Side-chain swaps in a minibinder against immunity protein Imm1

The target is immunity protein Imm1: MSDEIQEYEDEDEHAVAERIDTAHADNPRLAAWLREQRDRFDGWSRDHGGGWDFGERSLDRVEALVREHLTSVDDLFAHEHTPWVQVACWYVGEVHNRTRGTEWRMDPEPADSHPWSRRPYVIVPFARLGEYQDPEGIDYDARPQHHPLSSFLTLLREDPARGPGSLRAELDDYAPGTEKDED

The starting binder is: MSDKIYKYLKELVEAWDESKSDDLIDEFLENFDENFPDLTPEERYLFRRKFDYVVKKLKNGNYDDVKREFFR

All structures and outcomes described here are computed predictions, plausible but not verified by measurement.

Problem 1. For binding to the target, is the binder variant with E42K and D52Y an upgrade or a downgrade from the starting design?

Solution. A predicted downgrade, so both swaps are dropped. In the binder's third helix, Lys42 trades Glu42's salt bridge with target Arg19 for one with target Glu109. Tyr52 settles against target Asp139 and Ala142, and the binder shifts. Losing the Arg19 pairing may matter, but this round cannot separate the swaps.

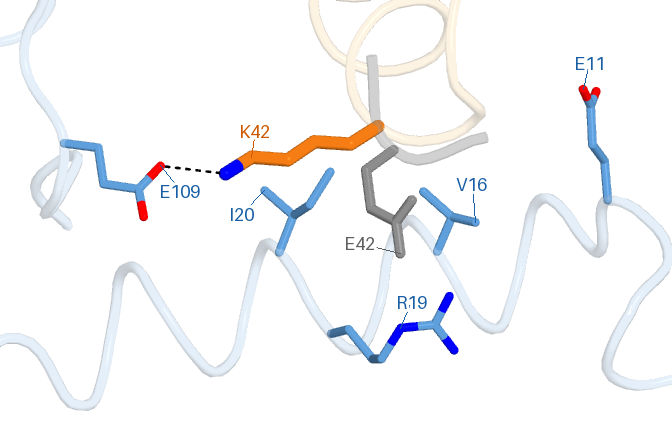
E42K near target Glu11, Arg19 and Glu109, with the old side chain gray, the new one orange and target residues blue. Dashes in these pictures mark polar contacts in a single prediction; a bond that most other predictions lack is treated as absent in the text.

Problem 2. Should S2R with F70M be considered a downgrade from the best design so far?

Solution. No, the prediction is essentially a lateral move, and neither is kept. Arg2, in the binder's opening loop, gains salt bridges to target Asp107 and Glu109, with no evident net benefit. In the fourth helix, Met70 touches target His114 as Phe70 does.

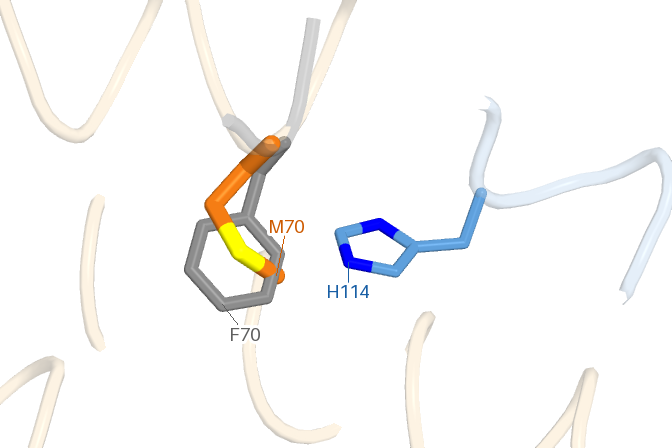
F70M beside target His114.

Problem 3. Label the variant with Y53F and K56L as a gain, a loss or neutral for binding.

Solution. A predicted loss, so the starting design stays. Without its hydroxyl, the ring at binder position 53 loses contact with target Gln145, while Leu56, like Lys56, only grazes target Glu179. This part of the third helix may prefer polar groups.

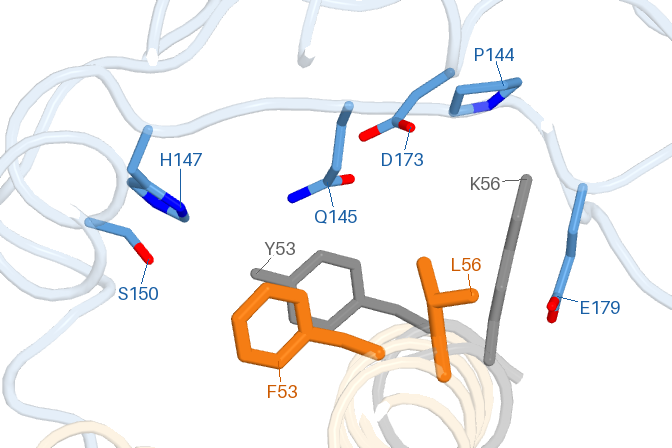
Y53F and K56L near target Gln145, His147 and Glu179.

Problem 4. Will P41E, R49M and D65E let the binder engage the target more strongly?

Solution. No, less strongly by prediction, and all are dropped. The variant cannot be placed reliably on the target, so its contacts are unknown. Methionine cannot reproduce the hydrogen bond from binder Arg49 to target Tyr121, but the other swaps could also be responsible.

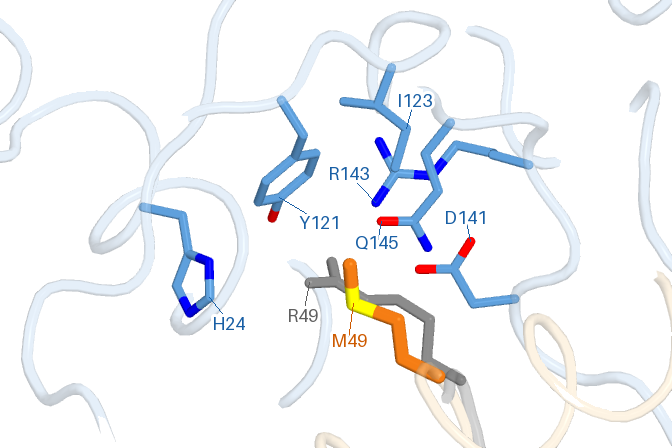
R49M with target Tyr121, Asp141 and Arg143.

Problem 5. Is the variant with R48N and E69K an upgrade or a downgrade for binding?

Solution. A large predicted downgrade, and it is discarded. Beforehand, binder Arg48 lies against target Tyr140 and binder Glu69 against target Trp116. Afterward no dependable binding arrangement emerges, so contacts cannot explain the drop.

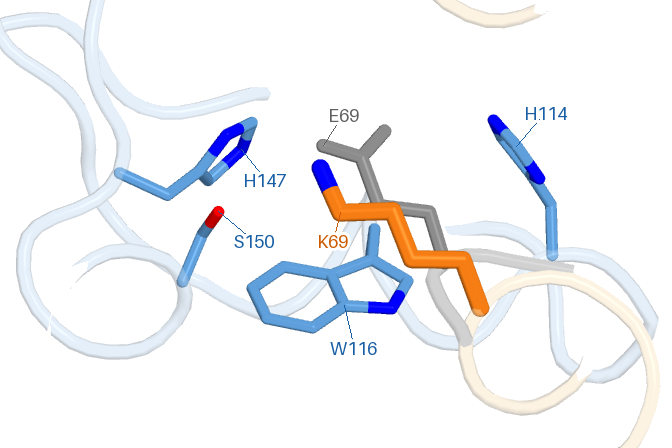
E69K with target Trp116, His147 and Ser150.

Problem 6. We would like to know whether P41T with R68E counts as a downgrade from the best design so far.

Solution. No, it is a predicted upgrade, and both swaps carry forward. In the binder's fourth helix, Arg68 sits close to the similarly charged target Arg157, whereas Glu68 forms a salt bridge with it and touches target Val73 and Leu153. Binder Thr41 meets target Val16 more fully than proline does, and the binder shifts. Relief of repulsion and closer packing may both contribute.

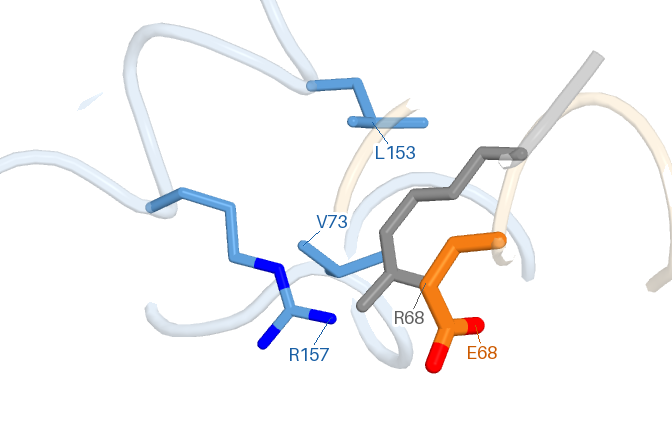
R68E among target Val73, Leu153 and Arg157.

Problem 7. Classify Y45M, R48D and R49K together as a gain, a loss or neutral.

Solution. Neutral in the prediction, and none is adopted. Binder Met45 lacks Tyr45's hydrogen bond to target Asp141 but still contacts target Val16, and Asp48 rests on target Ile138. Lys49 keeps Arg49's bond to the target Asp141 backbone and pairs with target Asp139. In the shifted complex, new contacts seem to offset lost ones.

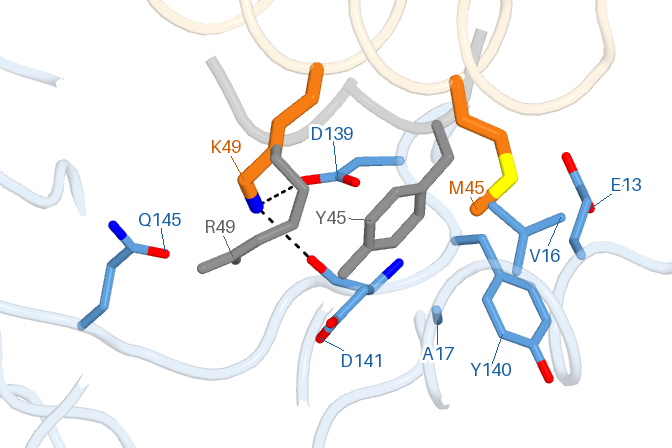
Y45M and R49K near target Val16, Asp139 and Asp141.

Problem 8. Will K56E and E68R tighten the binder's hold on the target?

Solution. No, the modelled hold is weaker, and both are dropped. Restoring binder Arg68 gives up the salt bridge to target Arg157 and the packing with target Val73 and Leu153. Binder Glu56 finds no lasting partner. Together with round 6, this suggests that position 68 prefers glutamate to arginine, though neither round isolates it.

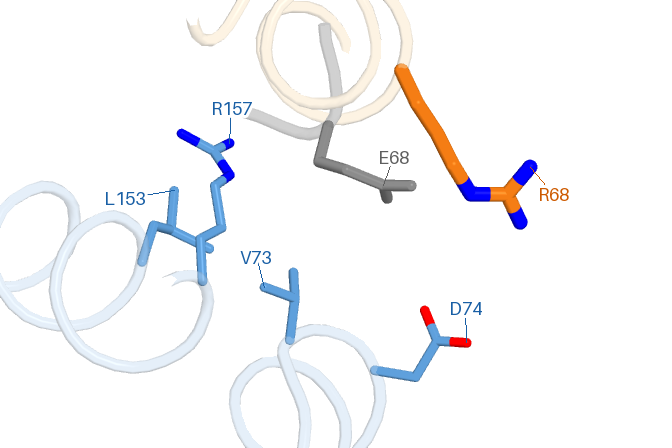
E68R with target Val73, Asp74, Leu153 and Arg157.

Problem 9. For binding, do D64E and R72L make an upgrade or a downgrade?

Solution. A computed downgrade, so neither stays. At the binder's tail, Leu72 keeps Arg72's contact with target Phe77 but cannot form its salt bridge to target Asp74. Binder Glu64 also has less contact with target Arg157 than Asp64 has. Either change could account for the decline.

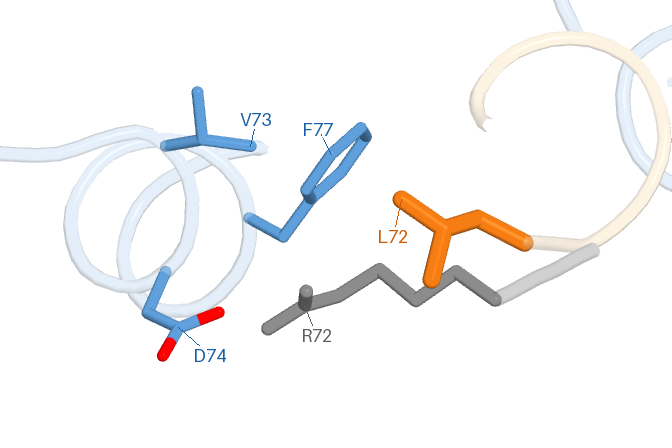
R72L beside target Val73, Asp74 and Phe77.

Problem 10. Should E69M with F70W be regarded as a downgrade from the best design so far?

Solution. No, it is predicted to be a sideways move, and the round 6 design remains. Binder Met69 stays against target Trp116 and exchanges Glu69's hydrogen bond to target Ser150 for one from its own backbone to Trp116. Binder position 70, now tryptophan, switches from target Trp116 to His114.

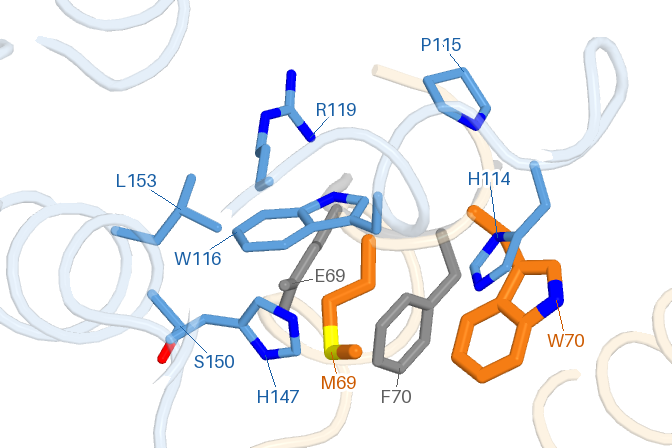
E69M and F70W near target His114, Trp116 and Ser150.

Problem 11. Label S2K with R49G as a gain, a loss or neutral for binding.

Solution. A modelled loss, and both are discarded. Binder Gly49 has no side chain to make Arg49's hydrogen bonds with target Asp141 and Gln145, and the binder shifts. The new salt bridge from binder Lys2 to target Asp107 apparently does not compensate.

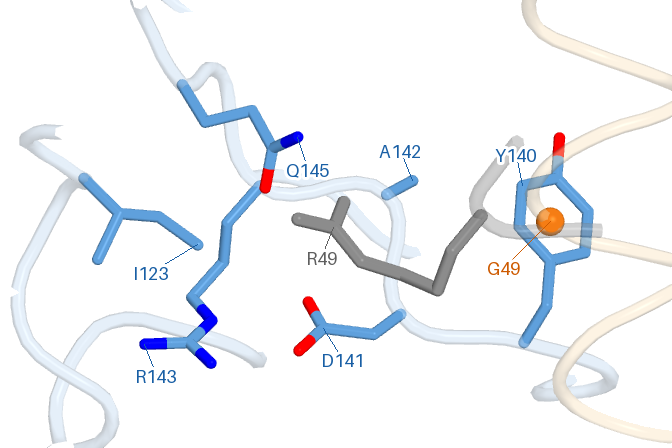
R49G with target Tyr140, Asp141 and Gln145.

Problem 12. Will D65V, V66A and E69M let the binder engage the target more strongly?

Solution. Yes, more strongly by prediction, and all three carry forward. Binder Val65 gives up Asp65's salt bridge to target Arg157 and nestles against target Leu153 and Thr154. Met69 again bonds through its backbone to target Trp116, while Ala66 makes no stable contact. Binder Glu68 also loses its Arg157 bridge, so nonpolar packing may count for more here than charge pairing. Since E69M is part of a neutral pair in round 10, it cannot simply take the credit.

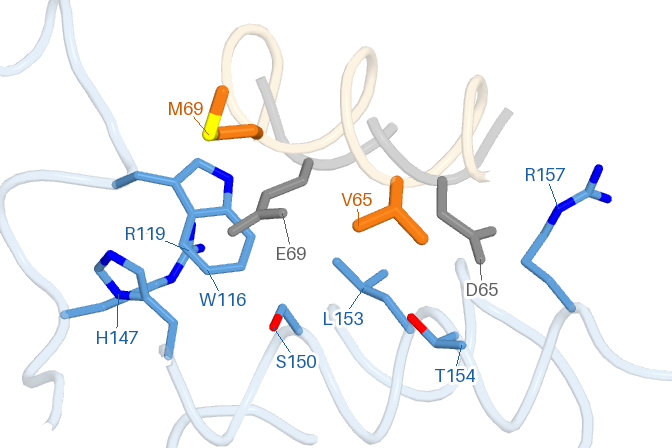
D65V and E69M among target Trp116, Leu153, Thr154 and Arg157.

Problem 13. Is the variant with L46F and M69L an upgrade or a downgrade?

Solution. A predicted downgrade, so the round 12 design stays. Binder Phe46 loses Leu46's contact with target Ile20, and Leu69 touches target Trp116 without Met69's backbone hydrogen bond. Both swaps preserve nonpolar character, which suggests that shape matters too.

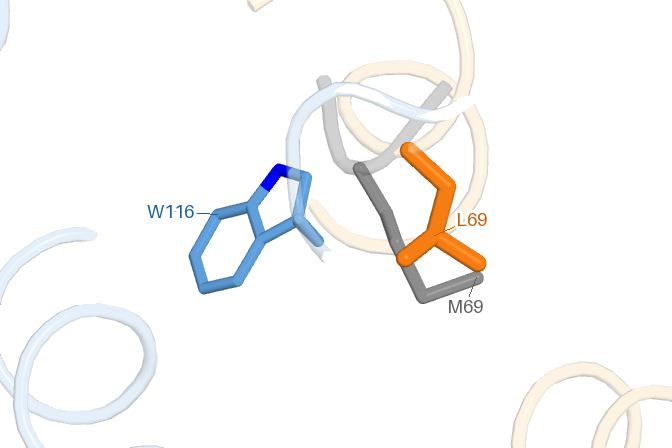
M69L beside target Trp116.

Problem 14. We would like to know whether K4E with F70L is a downgrade from the best design so far.

Solution. No, it is a computed upgrade, and both are kept. Binder Leu70 sits against target Trp116, which Phe70 only brushes. Binder Tyr6, Lys50 and Tyr53 also gain contacts with that tryptophan, although backbone bonds to it from binder Glu68 and Met69 are lost or rearranged. The smaller leucine may let the binder close around the ring. Glu4, in the first helix, has no persistent target contact, but an indirect contribution remains possible.

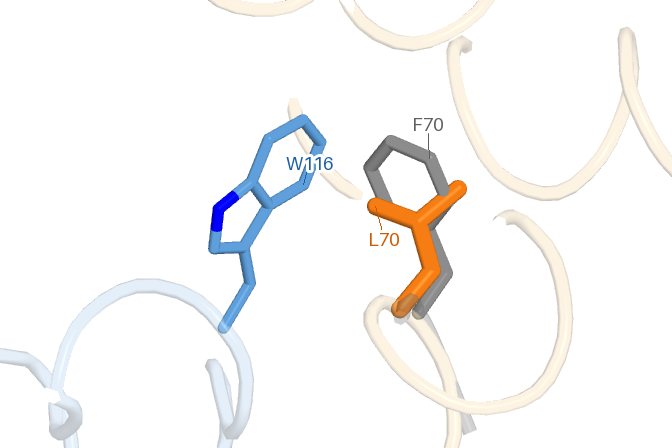
F70L beside target Trp116.

Problem 15. Classify K50R with D52R as a gain, a loss or neutral.

Solution. A predicted loss, and neither is adopted. Binder Arg52 replaces Asp52's like-charge approach to target Asp139 with salt bridges to target Asp134, Asp139 and Glu179. However, Arg50 only skims target Trp116, and binder Tyr6 and Arg49 lose hydrogen bonds to the target backbone. Those disruptions may outweigh the added charge pairs.

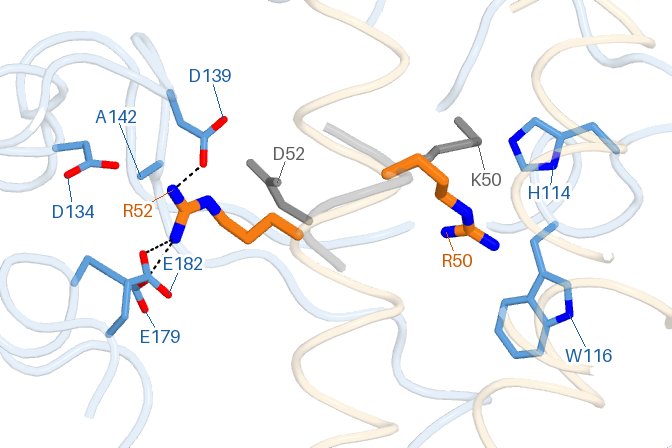
K50R and D52R near target Trp116, Asp134, Asp139 and Glu179.

Problem 16. Will R49Q, D52R and R72H give the binder a stronger grip on the target?

Solution. No, the expected grip is weaker, and all are dropped. Binder Gln49 makes only faint contact with target Asp141 and Gln145, where Arg49 forms hydrogen bonds. His72 still touches target Phe77 but loses the salt bridge to target Asp74. Binder Arg52 again pairs with target Asp139, seemingly too little to make up the difference.

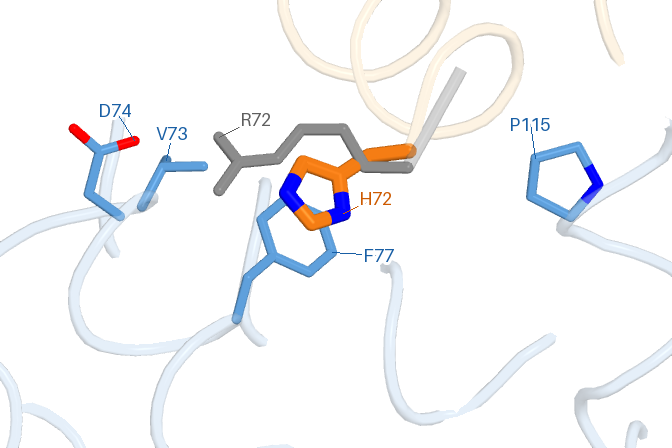
R72H beside target Asp74 and Phe77.

The best design overall comes from round 14, carries K4E, P41T, D65V, V66A, R68E, E69M and F70L, and is predicted to bind far better than the starting design: MSDEIYKYLKELVEAWDESKSDDLIDEFLENFDENFPDLTTEERYLFRRKFDYVVKKLKNGNYDVAKEMLFR

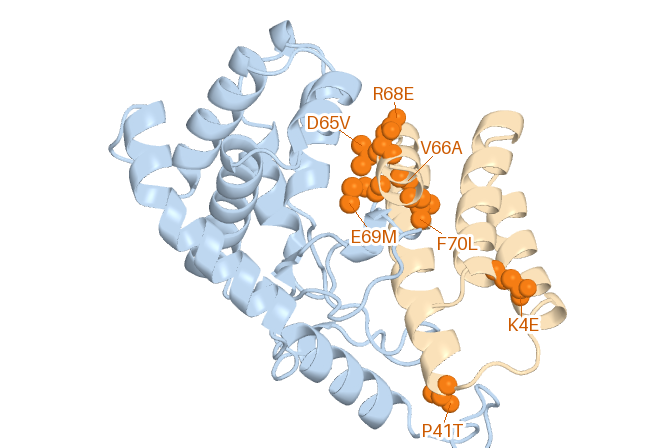
The whole final complex, with the target pale blue, the binder pale orange and side chains that differ from the start as orange spheres.

The predictions favor a binder that surrounds target Trp116, using Leu70, Lys50, Tyr53 and Val54 for packing and Tyr6 and Met69 for hydrogen bonds to its backbone. Nearby, nonpolar Val65 and Met69 on the binder cover target Ser150 and Leu153. Close to target Arg157, acidic binder residues at 64 and 68 appear suitable. Against the target helix bearing Val16, Arg19 and Ile20, the favored binder offers a small Thr41, an acidic Glu42, an aromatic Tyr45 and an aliphatic Leu46. Positive charge seems most useful at binder position 49, facing target Asp141, and position 72, facing target Asp74.

Because the swaps come in groups, each preference is an inference. With that caution, the predictions argue against removing the binder's charge at 49 or 72, placing positive charge at 42, 68 or 69, and accepting extra salt bridges at the expense of the fit around target Trp116.